Swaps in a minibinder against SsrA-binding protein

The target was bacterial SsrA-binding protein.

Target sequence: MTVKIKNRKAYRDFDIEEKFEAGISLLGPEVKSIRAGRVSLKEAYARVIDGEVWIIRMHITPYDHAGYTELNPVRRRKLLLHRHEIRRIFKKTEQAGYTLIPLELYFDDNNRVKILIGLGKGRTKFDKKQYLIEKQVEREKQRELRDWEKRR

Starting minibinder: GGDDEEEELRQYVAVIAVQRVLDEEGATVSQALDEARAALEEFRRHPEVYRRVEALIREAERRKRREPYAAWLILMEILEAFRDFLDDQ

A model of the two together, with the target as the first chain:
């Protein structure tokens, strides 16, 4: 009973500087699906939203159960971290190019689902370009806000 | 040249828009597919990625009502296909 899902693409595509082990808030059928290996970390990432860390685009295939097929398999899921870890993550992800990426998903000795997440910078052309585009959009928003405030 | 750089920027912006829809709480398969179709138009001059993503969109559309979990997985494949293409340019 040692299912371990590794995100090998993340290790290739990101320079991982820091790692955190987190719990994850799951529905019972989702835990069954993970035990069966019916989960994908491809294209998944995590971010801070309203003081909590959420994993986004993690796909959990429904366990063969009729009611389960109506769940959004990529619904965002809250990660369970200590408050000081959340604050450190938030600070780092405000810095240029840092992303929080799921690396591994597994069961601990108490049979609870755990996820290893890494703080890192993307190596791929897409990730670097996305950062620059988003930074440019943010600079334009701040300039427009300053201009609006000056007219008040 | 400069035209190629402008096209590439539009492609990045379009794929980022797909990612944003996929990340929205409450997004539907139909909304994400609509965005993927819009992004695909920026790739019409690149038949390999165009045909691959077009086929994935058709398959996701076919499955979205009865197998929404499969449609969501296909949407992740669509995103991967776009990003892989741009990484290879």
């Amino acid at each position: 009973m040692t299912v371990k899902i590794k995100n090998r693409k993340a290790y290739r595509d990101f320079d991982i500087e820091e790692k955190f082990e987190a719990g994850i808030s799951l529905l019972g059928p989702e835990v069954k699906s993970i035990r069966a290996g019916r989960v994908s970390l491809k294209e998944a990432y995590a971010r801070v939203i309203d003081g909590e860390v959420w994993i986004i685009r993690m796909h959990i295939t429904p366990y063969d159960h009729a009611g389960y097929t109506e769940l959004n398999p990529v619904r965002r899921r809250k990660l369970l971290l200590h408050r000081h870890e959340i604050r450190r993550i938030f600070k780092k992800t405000e810095q240029a190019g840092y992303t929080l990426i799921p690396l591994e998903l597994y069961f601990d000795d108490n049979n609870r689902v755990k996820i290893l997440i890494g703080l890192g910078k993307g190596r791929t052309k897409f990730d670097k370009k996305q950062y620059l585009i988003e930074k440019q959009v943010e600079r334009e928003k701040q300039r427009e806000l300053r201009d609006w405030e000056k007219r008040r | 040249g400069g035209d190629d750089e402008e096209e590439e920027l539009r492609q990045y912006v379009a794929v980022i828009a797909v990612q944003r829809v996929l990340d929205e709480e409450g997004a539907t398969v139909s909304q994400a597919l609509d965005e993927a179709r819009a992004a695909l138009e920026e790739f019409r001059r690149h038949p390999e990625v165009y045909r691959r993503v077009e086929a994935l969109i058709r398959e996701a559309e076919r499955r979205k009502r009865r197998e929404p979990y499969a449609a969501w997985l296909i949407l992740m494949e669509i995103l991967e296909a776009f990003r892989d293409f741009l990484d290879d340019q």

All structures and outcomes here were computed, and none was measured in an experiment.

Trial 1 combined V15T, Y69T and L86K, and the model suggested that they left affinity far lower than before. The binder's Val15 and Leu86 had both rested against the target's Phe126, while its Tyr69 lay against Thr61, Pro62 and Pro73 and made a backbone hydrogen bond to His59. The variant could not be placed reliably. Polar groups beside the phenylalanine and the loss of a ring beside the prolines were both plausible causes.

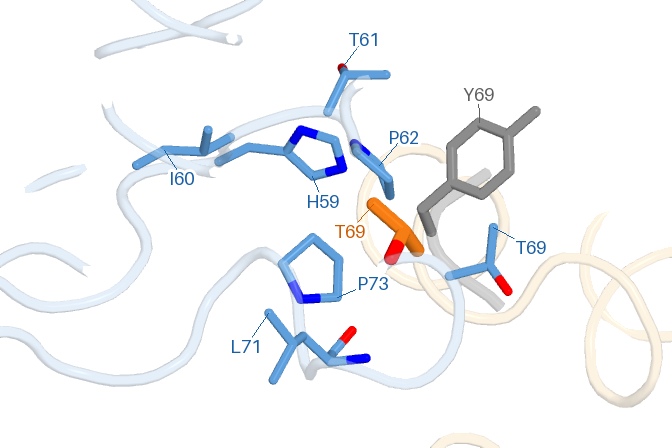
Y69T overlaid on the earlier pose, with the old side chain gray, the new one orange and target residues, including His59, Pro62 and Pro73, blue. Throughout, dashed lines are the polar contacts of just the one model drawn; a bond that most other predictions lack is treated as absent in the text.

Trial 2 tested L79S, which according to the prediction made the binder worse at holding the target. Leu79, in the binder's fourth helix, had packed against the target's Glu43 and Arg57, whereas serine only grazed Glu43. Even charged side chains have carbon stems that a leucine can cover, and serine was probably too short for this.

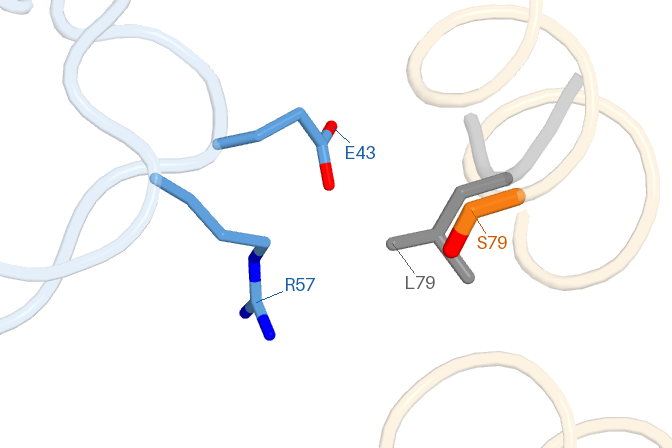
L79S beside the target's Glu43 and Arg57.

When trial 3 introduced E25W, W72E and M76Q, predicted binding declined sharply. The binder's loop residue Glu25 had formed a salt bridge with the target's Arg76, its Trp72 had covered Asn72, Pro73 and Val74, and its Met76 had leaned on Arg57. With all three changed and no dependable complex to inspect, the blame could not be divided.

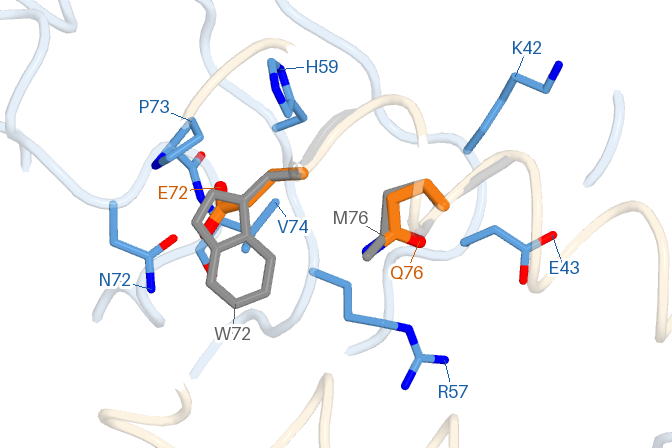
W72E and M76Q overlaid on the earlier pose, near the target's Arg57, Asn72, Pro73 and Val74.

Trial 4 paired E25Q with M76D, and the computed verdict was a large loss. No convincing binding arrangement emerged. Glutamine lacked the charge for the salt bridge to the target's Arg76, and aspartate put a short, charged group where methionine had packed. Either could have hurt.

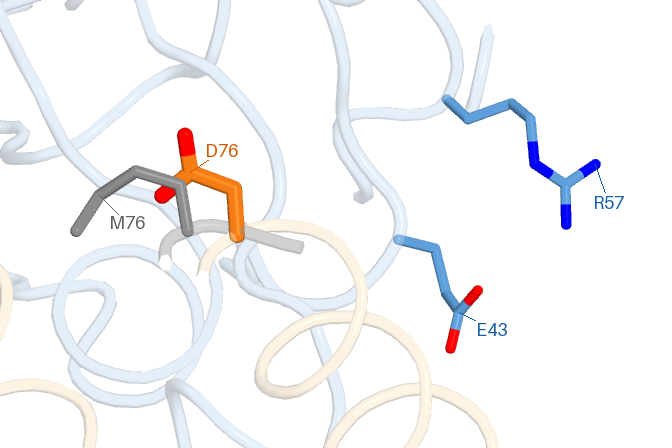
M76D beside the target's Glu43 and Arg57.

Trial 5, M76R alone, amounted to a large predicted setback. The model could not settle on a placement, and this time a single swap was responsible. Methionine had offered an uncharged surface to the target's Arg57, so arginine probably brought like charges together while spoiling that packing.

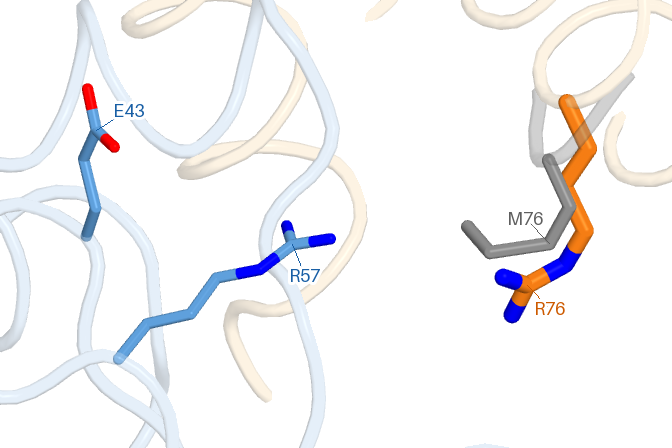
M76R beside the target's Glu43 and Arg57.

In trial 6, the model suggested that E25A, L73F and D87P left affinity much lower, and it produced no trustworthy pose. Alanine removed the charge facing the target's Arg76, and phenylalanine added bulk where the binder's Leu73 had touched the target's His59. Proline, which can distort a helix, replaced an aspartate that had hydrogen-bonded to the backbone of the target's Phe126. Their separate effects remained unknown.

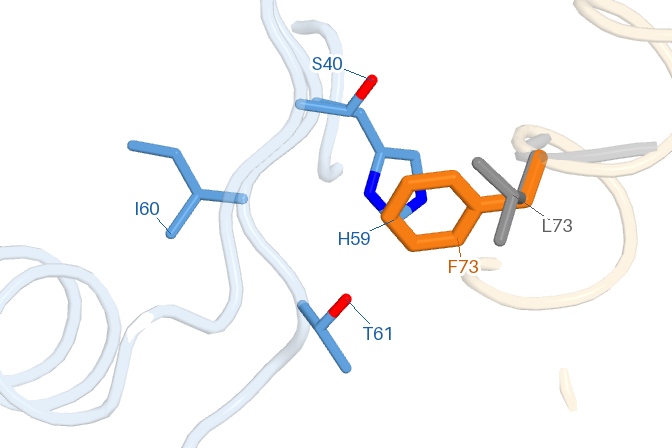
L73F overlaid on the earlier pose, near the target's Ser40, His59, Ile60 and Thr61.

Trial 7 tested D87N, which according to the prediction made the binder better at holding the target. Near the end of the fourth helix, asparagine kept the hydrogen bond to the backbone of the target's Phe126, added another to that of Lys125 and packed against Thr124. An amide can both donate and accept hydrogen bonds, which may have suited this stretch of backbone better than a carboxylate. This variant replaced the starting design as the current lead.

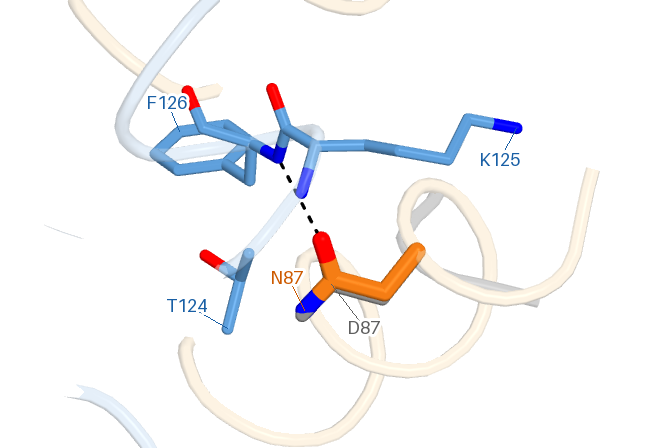
D87N beside the target's Thr124, Lys125 and Phe126.

When trial 8 put P68D, M76R and N87D into the current lead, modelled binding fell steeply, leaving no reliable pose. The binder's Pro68 had only brushed the target's Thr69. The other swaps repeated a harmful change and undid a helpful one, so the result said little about position 68.

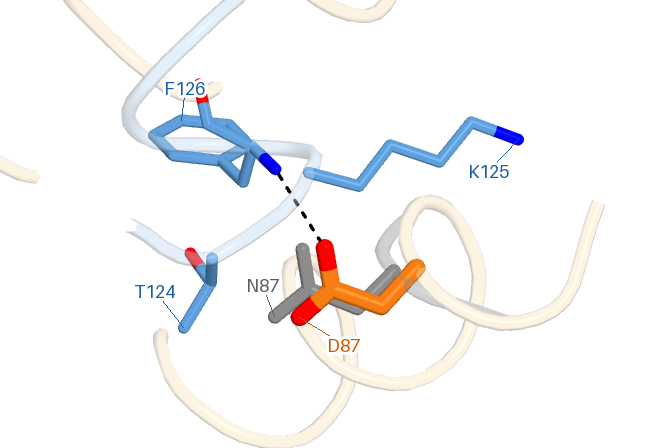
N87D beside the target's Thr124, Lys125 and Phe126.

Trial 9 tested R83I, and the predicted verdict was a large loss. The binder's Arg83 had formed a salt bridge with the target's Glu43 and lain against Phe126, despite the like charge of Arg57 nearby. The variant had no credible placement. Isoleucine, shorter and uncharged, presumably could not do both jobs.

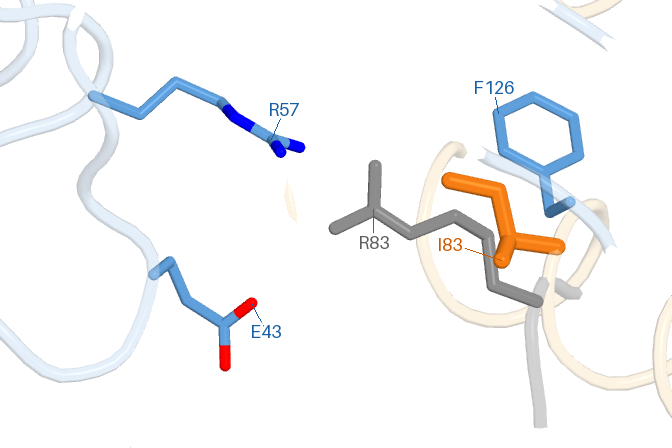
R83I among the target's Glu43, Arg57 and Phe126.

Trial 10, Y69W with M76R, added up to a major computed setback. Where the binder's Tyr69 had engaged the target's His59, Thr61, Pro62, His65 and Pro73, tryptophan merely skimmed His59. The new arginine touched the target's Glu43 but lacked methionine's contact with Arg57. The larger ring seemed a poor fit, although M76R alone had already been very damaging.

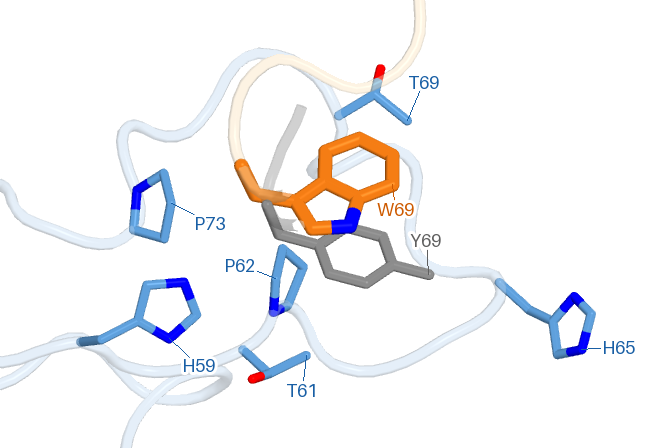
Y69W near the target's His59, Thr61, Pro62, His65 and Pro73.

In trial 11, the model suggested that V13A, M76L and E80S left affinity higher than before. The binder's Glu80 had formed salt bridges with the target's Lys9 and Lys42 but sat close to the negative Glu43. Serine hydrogen-bonded to Glu43 instead, while the binder's Glu77 took over the bridge to Lys42. Leucine at 76 preserved the packing on the target's Arg57, and position 13 made no consistent contact before or after. Relief of charge repulsion was a reasonable explanation, though no swap was isolated. All three were carried into the current lead.

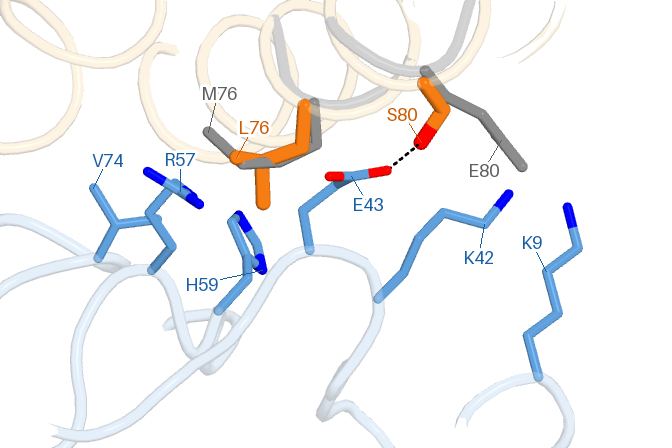
M76L and E80S near the target's Lys9, Lys42, Glu43 and Arg57.

Trial 12 tested Y12R, which according to the prediction made the binder far worse at holding the target. Tyr12, in the binder's first helix, had nestled among the target's Phe126, Lys129 and Ile133. The variant could not be positioned with confidence, perhaps because it traded a broad ring for a positive charge beside a lysine and two hydrophobic residues.

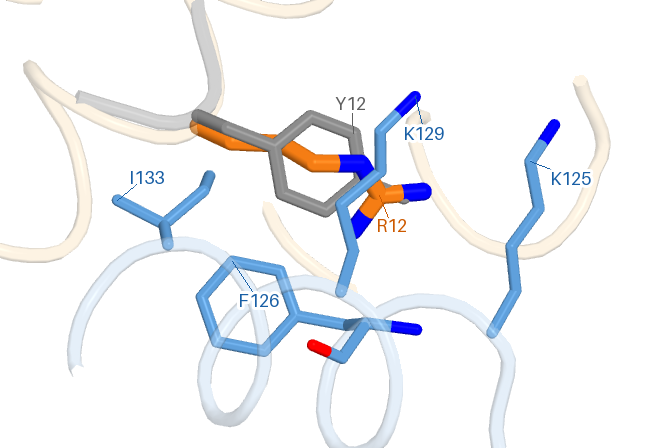
Y12R overlaid on the earlier pose, near the target's Lys125, Phe126, Lys129 and Ile133.

When trial 13 introduced Y12V, L76Y and S80M, predicted binding dropped sharply. Valine still touched the same three target residues as Tyr12, tyrosine at 76 reached the target's His59 and Val74 as well as Arg57, and methionine lay against Lys42 and Glu43 without serine's hydrogen bond. Meanwhile the binder's Tyr69, Glu77 and Leu79 each lost an interaction. The bulkier residues may have disturbed their neighbours, or valine may have filled its site less well.

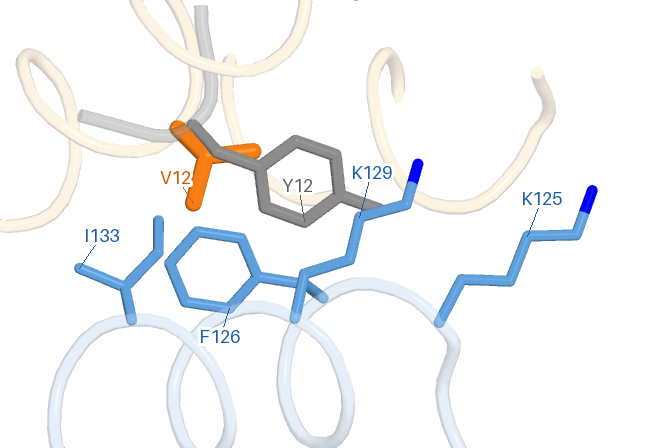
Y12V near the target's Lys125, Phe126, Lys129 and Ile133.

Trial 14 paired E8Q with R83E, and the computed verdict was a loss. The binder's Glu8 had formed salt bridges with the target's Lys125 and Lys129, whereas glutamine offered only a hydrogen bond to Lys129. Glutamate at 83 stayed against the target's Phe126 but gave up the bridges to Glu43 and Asp127 and placed a like charge near Glu43. It paired instead with the target's Lys9, which the binder's Asp84 released. Poorer charge matching at either site could have explained the decline.

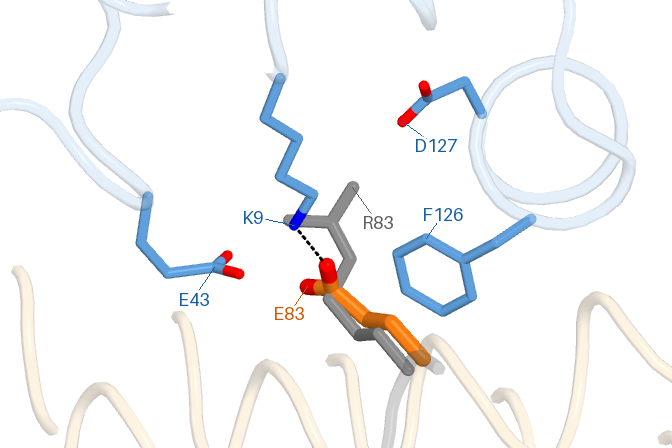
R83E among the target's Lys9, Glu43, Phe126 and Asp127.

Trial 15, Q19M with L73P, came out as a predicted improvement. Methionine, in the first helix, kept glutamine's contact with the target's Phe126 but dropped its hydrogen bond to Gln130. Proline touched the target's His59 as leucine had, and the binder's Tyr69 lost its hold on His59 and Thr61. Methionine may have suited the aromatic ring better, but the contacts did not explain the gain. Both swaps joined the current lead.

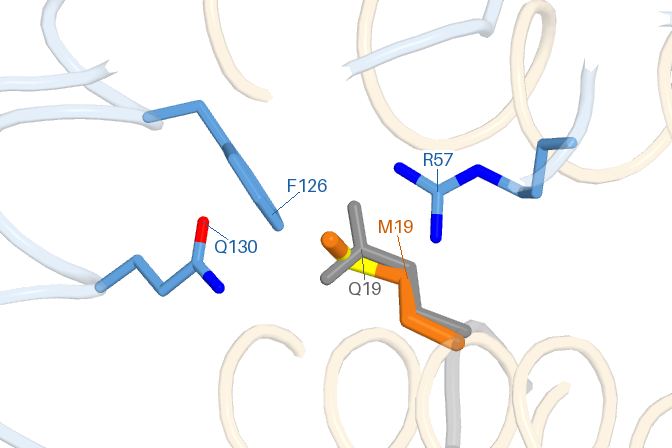
Q19M near the target's Arg57, Phe126 and Gln130.

In trial 16, the model suggested that D23A and E25R left affinity far lower. The binder's Asp23 had hydrogen-bonded to the target's Tyr45, packed against Ile56 and formed a salt bridge with Arg57, whereas alanine made only glancing contacts. Arginine at 25 turned the attraction to the target's Arg76 into a meeting of like charges, and the binder shifted on the target. This basic patch appeared to favor acidic partners.

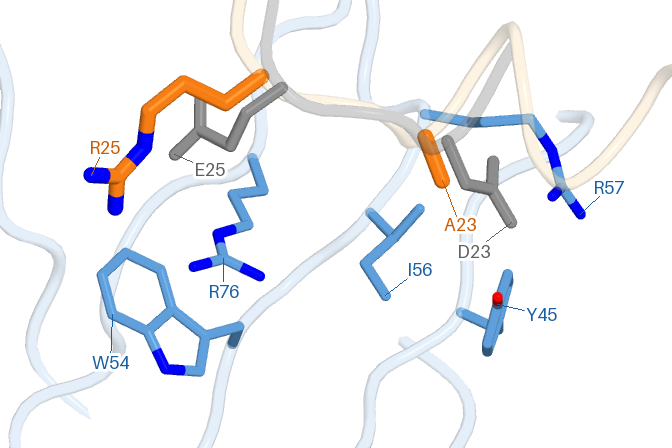
D23A and E25R near the target's Tyr45, Ile56, Arg57 and Arg76.

The best design overall came from trial 15. It carried V13A, Q19M, L73P, M76L, E80S and D87N, had a confidently modelled interface and was predicted to bind far better than the start.

Final sequence: GGDDEEEELRQYAAVIAVMRVLDEEGATVSQALDEARAALEEFRRHPEVYRRVEALIREAERRKRREPYAAWPILLEILSAFRDFLNDQ

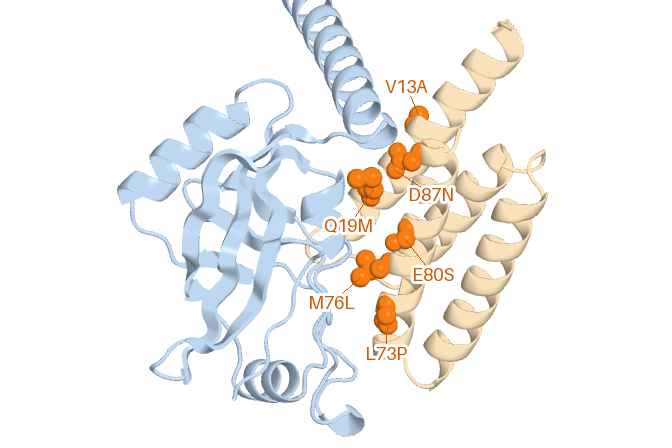
The whole final complex, with the target pale blue, the binder pale orange and the side chains that differ from the start as orange spheres.

The predictions favored a binder that surrounded the target's Phe126 and Ile133 with aromatic and nonpolar side chains, here Tyr12, Val15, Ile16, Met19 and Leu86. Across the target's Glu43 and Arg57 they favored medium-sized hydrophobic residues at binder positions 76 and 79 and arginine at 83, while an amide at 87 suited the backbone around the target's Lys125. The binder's Ser80, Met19 and Pro73 were supported only as parts of combined swaps. The case for keeping its acidic Glu8, Asp23 and Glu25 opposite basic residues, and its Tyr69 and Trp72 against the target's proline-bearing loops, also rested on combinations.

The clearest things to avoid, each predicted to weaken binding on its own, were arginine at binder position 12 or 76, serine at 79 and isoleucine at 83. Glutamine, aspartate and tyrosine at 76 appeared only in combinations that fared far worse, leaving methionine or leucine as the favored choice there.